A glutamate on one of the target's helices lay at the center of this site, where side chains from the binder's first helix, second helix and C-terminal loop converged. The target was a DUF2750 domain-containing protein from Gammaproteobacteria, and the binder was an 89-residue minibinder. All structures and binding effects described here were computed, not measured.

Target sequence: MTYDPTFDQTRLDQLADQCLADNTGTGKVIFLSDDEDNRLELTSWRFEDEEAKARLMKSDFKLYLLELLDTLLVYRAQHKQPNASRGVVSVCKNQMTVQWVSRAEAERLRDL

Starting binder sequence: KSLEEQALSLIRNYRPRDEKQYRRAVRIGGIFLRDTLREQLEEEGVEEGVEEKVERYEEELERRMEREYRKVMKDKKPPLKPLFEVPEQ

Predicted starting complex, target first:
């Protein structure tokens, strides 16, 4: 298949449109794949506002994001893109982006 | 809704149609339950037996998801919500 550089962002935008609002707040979701199969294994959720986090967790957003992250991991590994085993989703209000990071950087961000 | 009920929605709403989709739902539901339960236990100050408790809840969730999957397989209704598709490998 031909690599689509918009694959991640198109899907993050779709999810944000369905689930996020201006009052979602600011946060990060650090995610890692399984070393053996490139499938989602672990997430760590870091939000600045605990009330905003709680509102988000009452919605279907967490389950949808977990499903999406599993999809992004498979796609990135399939197309042999760099840093294919871990990333950081930045959530700001009704917008999301993803940054793929090294293993060391992901572990540093989890420790914060 | 309880954490288990939220995870069971992966079966009830997305209605996996085969073993591959079912195993994906179990994996996602397990991650959801495990990550959320650990966070709740930390907030409550629980320091011992965390891993054992998480494993017990995951095992029970998997049993419940299997029962729900068998019901979905019998009624052949279409999915109520779209799933993000796993790219073909």
């Amino acid at each position: 298949m031909t690599y689509d550089p918009t694959f991640d962002q198109t899907r993050l935008d779709q999810l944000a449109d369905q689930c996020l609002a201006d009052n979602t707040g600011t946060g990060k979701v650090i995610f890692l794949s399984d070393d053996e199969d490139n499938r989602l294994e672990l997430t760590s959720w870091r939000f600045e506002d605990e009330e905003a986090k709680a509102r988000l967790m009452k919605s279907d957003f967490k389950l949808y994001l977990l499903e999406l992250l599993d999809t992004l991991l498979v796609y990135r590994a399939q197309h042999k893109q760099p840093n294919a085993s871990r990333g950081v989703v930045s959530v700001c209000k009704n917008q999301m982006t993803v940054q793929w990071v090294s293993r060391a950087e992901a572990e540093r961000l989890r420790d914060l | 809704k309880s954490l288990e009920e939220q995870a069971l929605s992966l079966i009830r709403n997305y209605r996996p149609r085969d073993e591959k989709q079912y195993r994906r739902a179990v994996r996602i539901g397990g991650i959801f339950l495990r990550d959320t339960l650990r966070e709740q236990l930390e907030e409550e100050g629980v320091e011992e037996g965390v891993e054992e408790k998480v494993e017990r809840y995951e095992e029970e969730l998997e049993r419940r998801m299997e029962r729900e999957y068998r019901k979905v397989m019998k009624d052949k209704k279409p999915p109520l919500k779209p799933l993000f598709e796993v790219p073909e490998q």

That glutamate, target Glu67, had the nonpolar Leu63, Leu66 and Leu68 as neighbors. Each variant was made from the best design so far, the incumbent, and compared with it.

## Variant 1: R27E and P87F

The R27E/P87F variant showed poorer predicted binding. Binder Arg27, in helix 2, had formed salt bridges with target Asp34 and Asp37, while Pro87, in the C-terminal loop, had rested against target Phe7, Thr71, Val74 and Tyr75. The variant could not be placed reliably on the target, and the pair alone did not reveal either mutation's share.

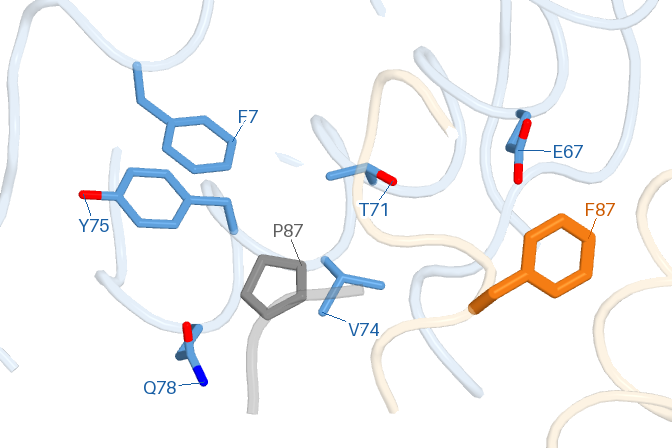
P87F overlaid on the incumbent's pose, with the old side chain gray, the new one orange, and target residues including Phe7, Val74 and Tyr75 blue. Only one of the repeated predictions is pictured each time, with dashes for its possible hydrogen bonds; the text follows the consensus of the predictions, so the two can differ.

## Variant 2: R27W and F84L

R27W with F84L gave a worse binder in the prediction. Trp27 kept the hydrogen bond to the backbone of target Leu40 but gave up the salt bridges. In the binder's loop, Leu84 still touched target Glu67 and Leu68 and gained a backbone hydrogen bond to Glu67, but no longer reached Leu15. Binder Arg34 also lost its hydrogen bond to target Glu41. Either mutation could have been responsible.

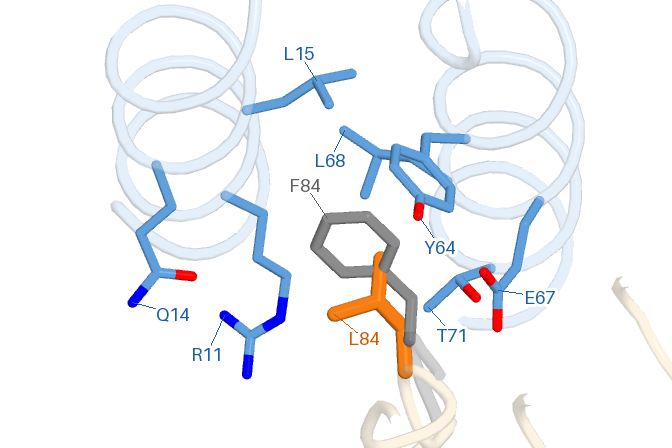
F84L among target residues including Leu15, Glu67 and Leu68.

## Variant 3: R27E

With R27E alone, modelled recognition of the target was poorer than in the incumbent. No dependable pose emerged, but the charge reversal suggested a cause: a carboxylate would be repelled by target Asp34 and Asp37, the loop residues that had attracted the arginine.

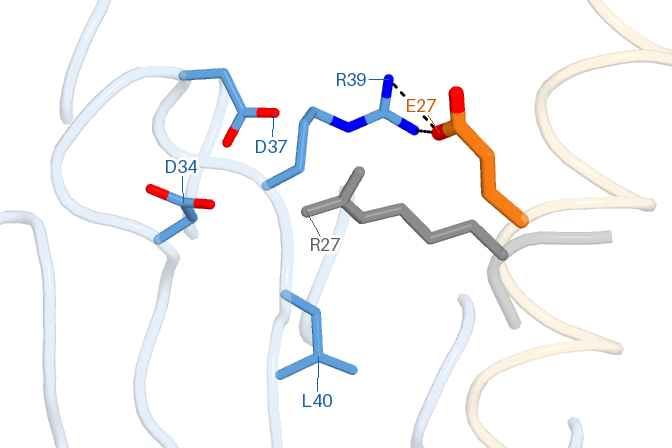
R27E beside target Asp34, Asp37, Arg39 and Leu40.

## Variant 4: F32W

According to the model, F32W likely diminished binding. Binder Phe32, in helix 2, had lain against target Lys62, Leu63 and Leu66. Tryptophan retained only Lys62, and binder Tyr14 lost its contact with target Tyr64. The larger indole probably could not settle against the leucines as the phenyl ring had.

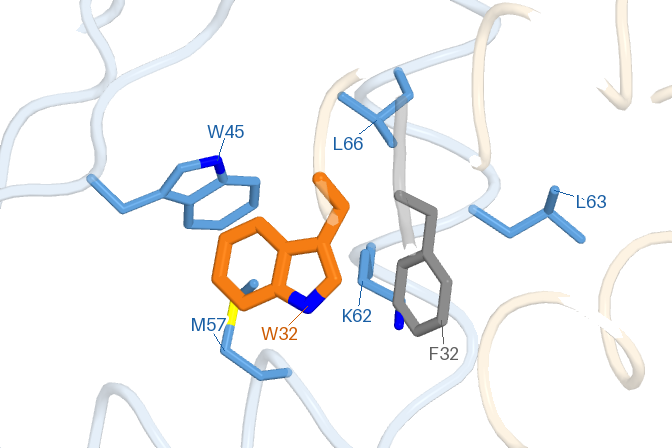
F32W with target Trp45, Met57, Lys62, Leu63 and Leu66.

## Variant 5: F32L and P87F

The F32L/P87F variant showed weaker computed binding. Leucine removed the aromatic ring facing target Leu63 and Leu66, while phenylalanine replaced a compact, rigid proline beside target Phe7 and Tyr75. The bound arrangement was uncertain, and because neither mutation was tried alone, their effects could not be separated.

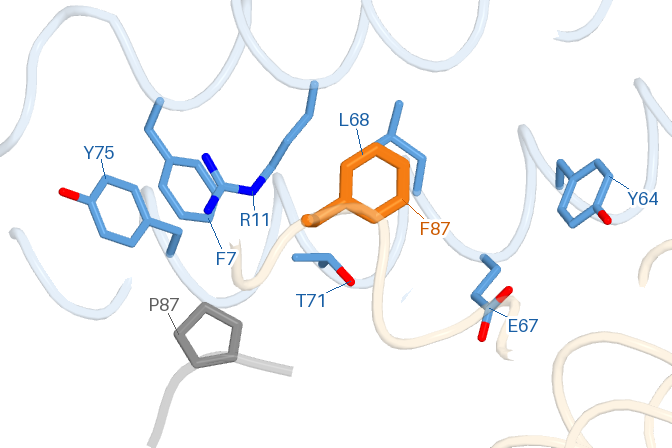
P87F superimposed on the incumbent's pose, near target Phe7, Thr71 and Tyr75.

## Variant 6: I31Q

I31Q made a far worse binder, by prediction. Binder Ile31, in helix 2, had nestled among target Leu40, Glu41 and Leu66, where a loop, a strand and a helix met. The variant yielded no trustworthy pose. Burying an amide is costly unless it finds hydrogen-bond partners, so glutamine was plausibly too polar to sit between the leucines.

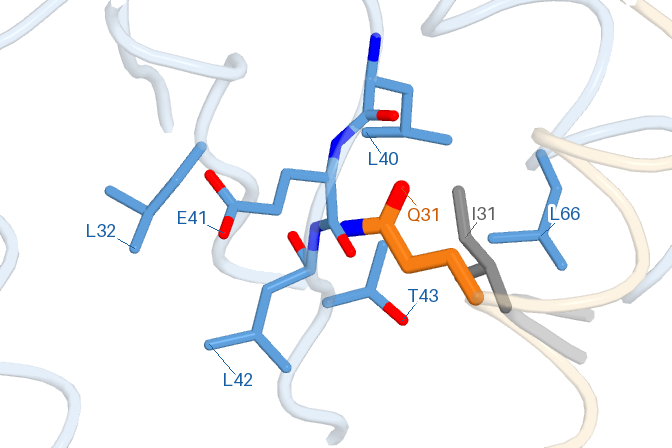
I31Q laid onto the incumbent's pose, near target Leu40, Glu41 and Leu66.

## Variant 7: Y14M

In the Y14M variant, predicted recognition was about equal to the incumbent's. Binder Tyr14, in helix 1, had leaned on target Tyr64 and Glu67. Methionine found no lasting partner, and binder Leu10 lost touch with target Leu63. These helix 1 contacts therefore seemed to contribute little. The starting design remained the incumbent.

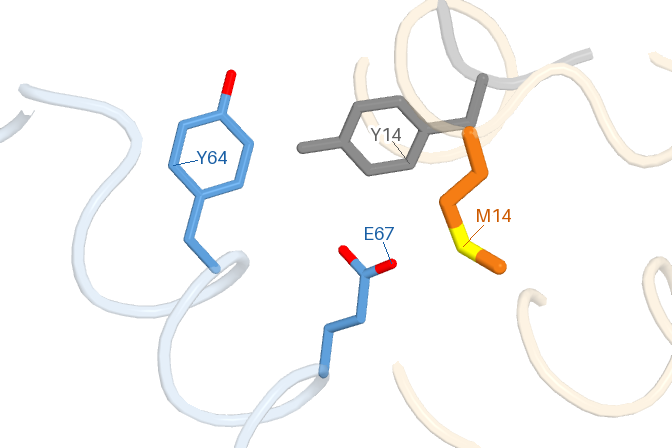
Y14M beside target Tyr64 and Glu67.

## Variant 8: R24K

The model indicated that R24K likely enhanced binding. Binder Arg24, in helix 2, had formed salt bridges with target Glu67 and Asp70, but had also sat near the positive charge of target Arg39. Lysine kept the Glu67 salt bridge and a hydrogen bond to target Thr71, and packed against Glu67 and Asp70 without approaching Arg39.

Relief of that repulsion may have outweighed the lost Asp70 salt bridge, although binder Arg27 now lay close to Arg39. Binder Val86 also gained contact with target Tyr75. R24K was carried forward.

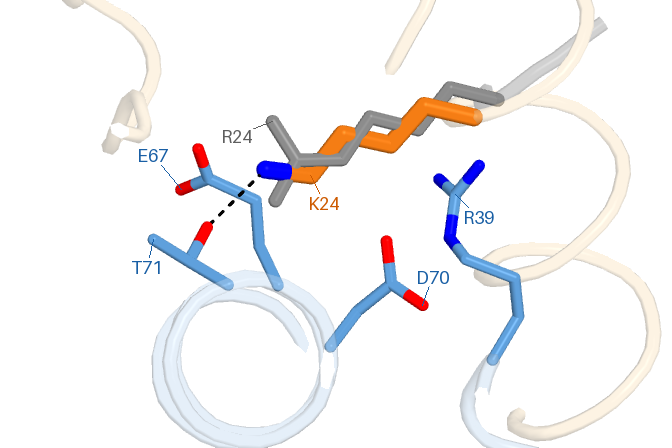
R24K with target Arg39, Glu67, Asp70 and Thr71.

## Variant 9: K24R and E85Y

The K24R/E85Y variant showed poorer predicted binding than the new incumbent. Restoring arginine recovered the salt bridge to target Asp70, along with the unfavorable approach to Arg39. Binder position 85, in the loop, only grazed the target as either residue, and binder Tyr14 lost a hydrogen bond to target Glu67. The reversion was the likelier cause, although this pair did not isolate it.

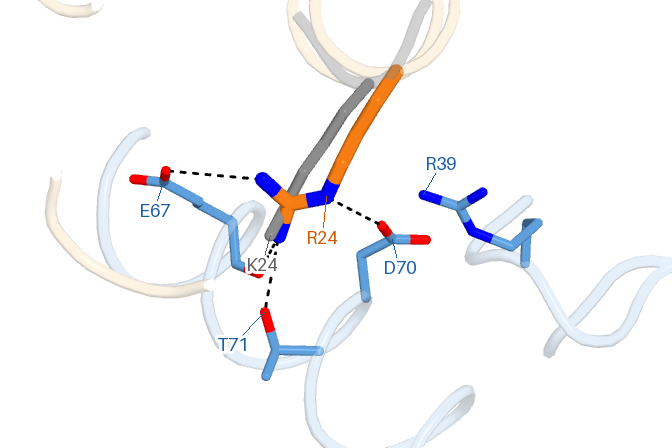
K24R facing target Arg39, Glu67, Asp70 and Thr71.

## Variant 10: F32S

F32S was computed to be a far worse binder. Serine hydrogen-bonded to target Lys62 but abandoned the ring's packing against Lys62, Leu63 and Leu66. Binder Glu39 lost its salt bridge to target Lys53, and new ones from binder Lys1 and Lys81 to target Asp60 did not compensate. Together with F32W, this suggested that the position needed a nonpolar side chain of a particular size and shape.

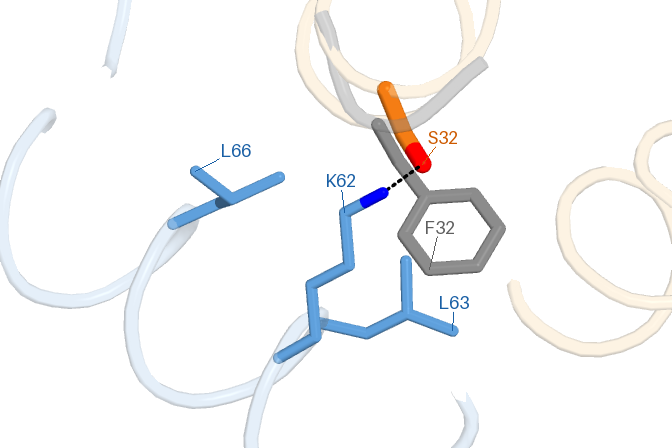
F32S beside target Lys62, Leu63 and Leu66.

## Variant 11: D35W

In the D35W variant, modelled recognition was far poorer than in the incumbent. Binder Asp35, in helix 2, had hydrogen-bonded to Thr43 on a target strand. No reliable complex was obtained, but tryptophan presumably sacrificed that bond and crowded the strand with its rigid rings.

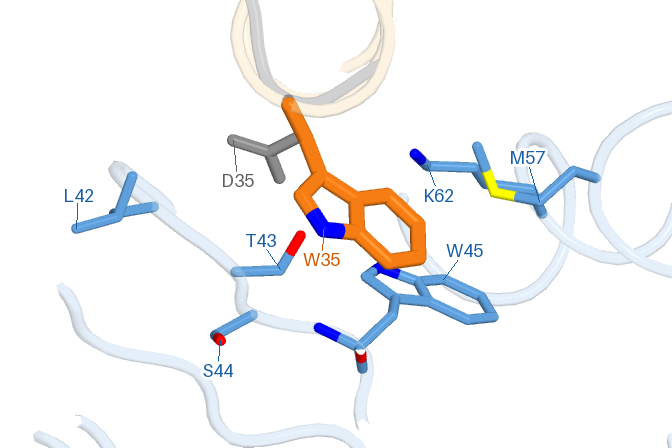
D35W overlaid on the incumbent's pose, near target Leu42, Thr43, Trp45 and Lys62.

## Variant 12: S2T and Y57R

By the model's account, S2T with Y57R likely enhanced binding. Binder position 2 lay in the N-terminal loop and position 57 in helix 3, and neither touched the target consistently before or after. The contacts did not explain the gain, nor could either mutation be credited alone. Both joined R24K in the incumbent.

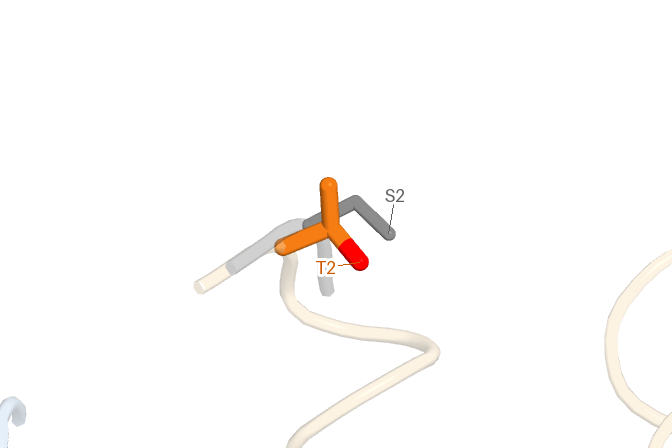
S2T, with no target residue near enough to be drawn.

## Variant 13: K24R

The K24R variant showed poorer computed binding. Arginine again approached target Arg39, and it formed a salt bridge with Asp70 in place of lysine's with Glu67. The binder's loop also shifted its contacts: Phe84 gained target Leu15 but lost its packing on Thr71 and its backbone hydrogen bond to Glu67, which binder Leu83 no longer touched. This isolated reversion supported the preference for lysine, even over a residue of equal charge.

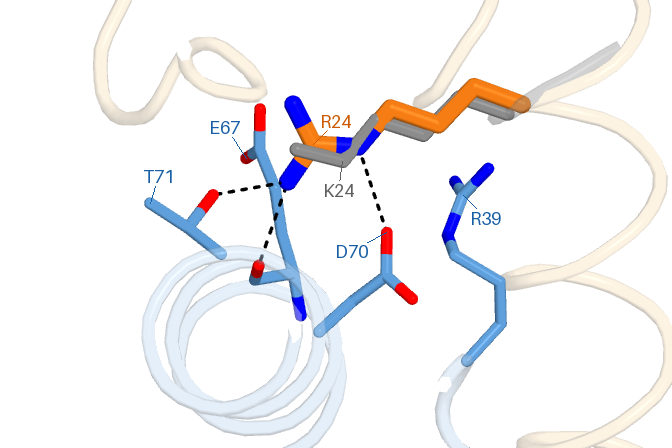
K24R among target Arg39, Glu67, Asp70 and Thr71.

## Variant 14: I28K

I28K produced a far worse predicted binder. Binder Ile28, in helix 2, had been seated against target Leu66, Glu67 and Asp70. Those acidic neighbors might seem to invite lysine, but isoleucine had offered them nonpolar packing. With no credible pose to inspect, the cost of burying a charge beside Leu66 remained a plausible inference.

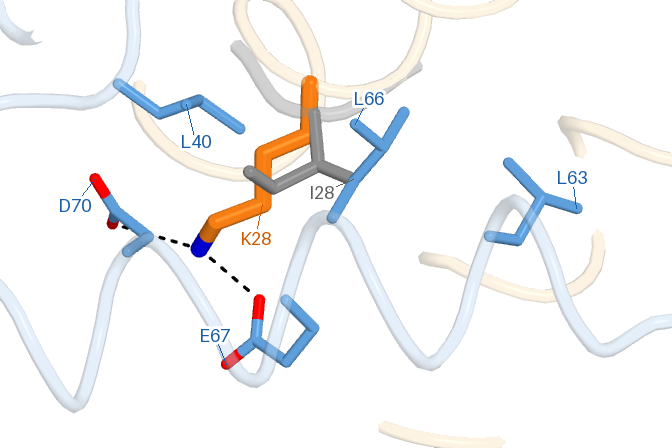
I28K with target Leu40, Leu63, Leu66, Glu67 and Asp70.

## Variant 15: K81T

With K81T, recognition was predicted to be poorer than in the incumbent. Binder Lys81, in the C-terminal loop, had lain against target Tyr64, which threonine scarcely reached. Lysine's long hydrocarbon stem can pack on an aromatic ring, so the loss may have reflected length as much as charge.

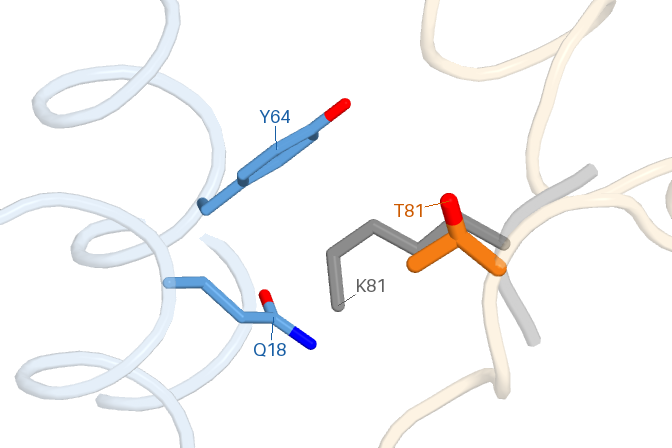
K81T near target Gln18 and Tyr64.

## Variant 16: D35E

From the model's prediction, D35E likely enhanced binding. Glutamate preserved aspartate's hydrogen bonds to the backbone and side chain of target Thr43, packed against Leu42 and Thr43, and added a salt bridge to Lys62. Binder Tyr14 and Thr36 lost hydrogen bonds to target Glu67 and Lys62, respectively. The extra methylene apparently supplied reach while keeping the carboxylate that tryptophan had lacked. D35E was retained.

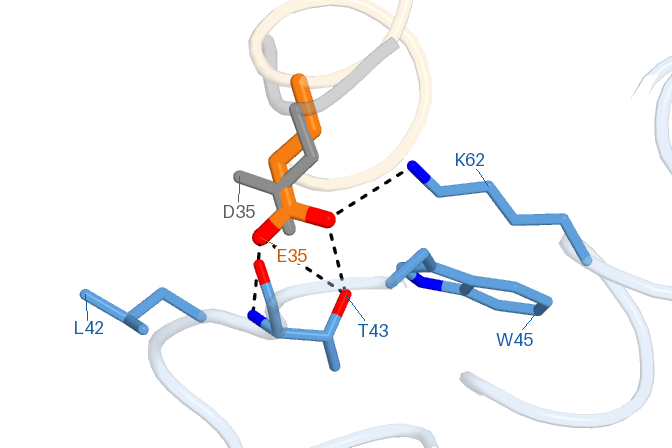
D35E with target Leu42, Thr43, Trp45 and Lys62.

## What the target wanted

The best design combined S2T, R24K, D35E and Y57R, and its predicted binding was far better than the start's, with a confidently modelled interface.

Final binder sequence: KTLEEQALSLIRNYRPRDEKQYRKAVRIGGIFLRETLREQLEEEGVEEGVEEKVERREEELERRMEREYRKVMKDKKPPLKPLFEVPEQ

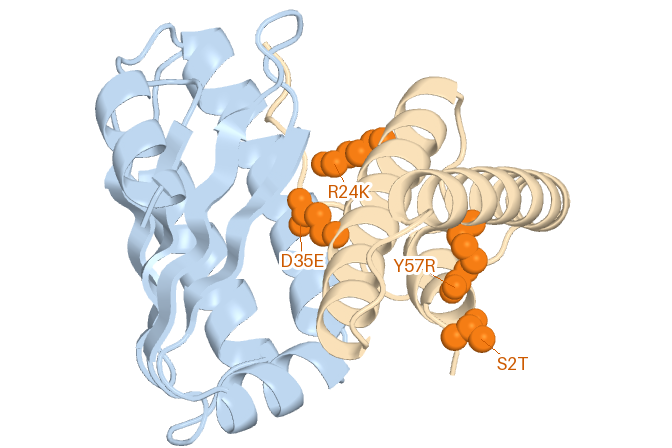
The final complex, with the target pale blue, the binder pale orange, and side chains that differ from the start as orange spheres.

The predictions favored an interface carried by binder helix 2, with a nonpolar center of Ile28, Ile31 and Phe32 covering target Leu40, Leu63 and Leu66. Around it they favored charged side chains of suitable reach: lysine at 24 for target Glu67, arginine at 27 for the acidic loop around target Asp37, and glutamate at 35 for target Thr43 and Lys62.

The binder's C-terminal loop supplied a second surface, where the long Lys81 was preferred to threonine against target Tyr64. Binder Phe84 lay on target Leu68 and Pro87 on target Phe7 and Tyr75, although neither was varied alone. In helix 1, Tyr14 appeared replaceable by methionine.

The predictions disfavored a charge at binder position 28, a polar side chain at 31, serine or tryptophan at 32, a bulky ring at 35, an acid at 27, and arginine at 24 beside target Arg39.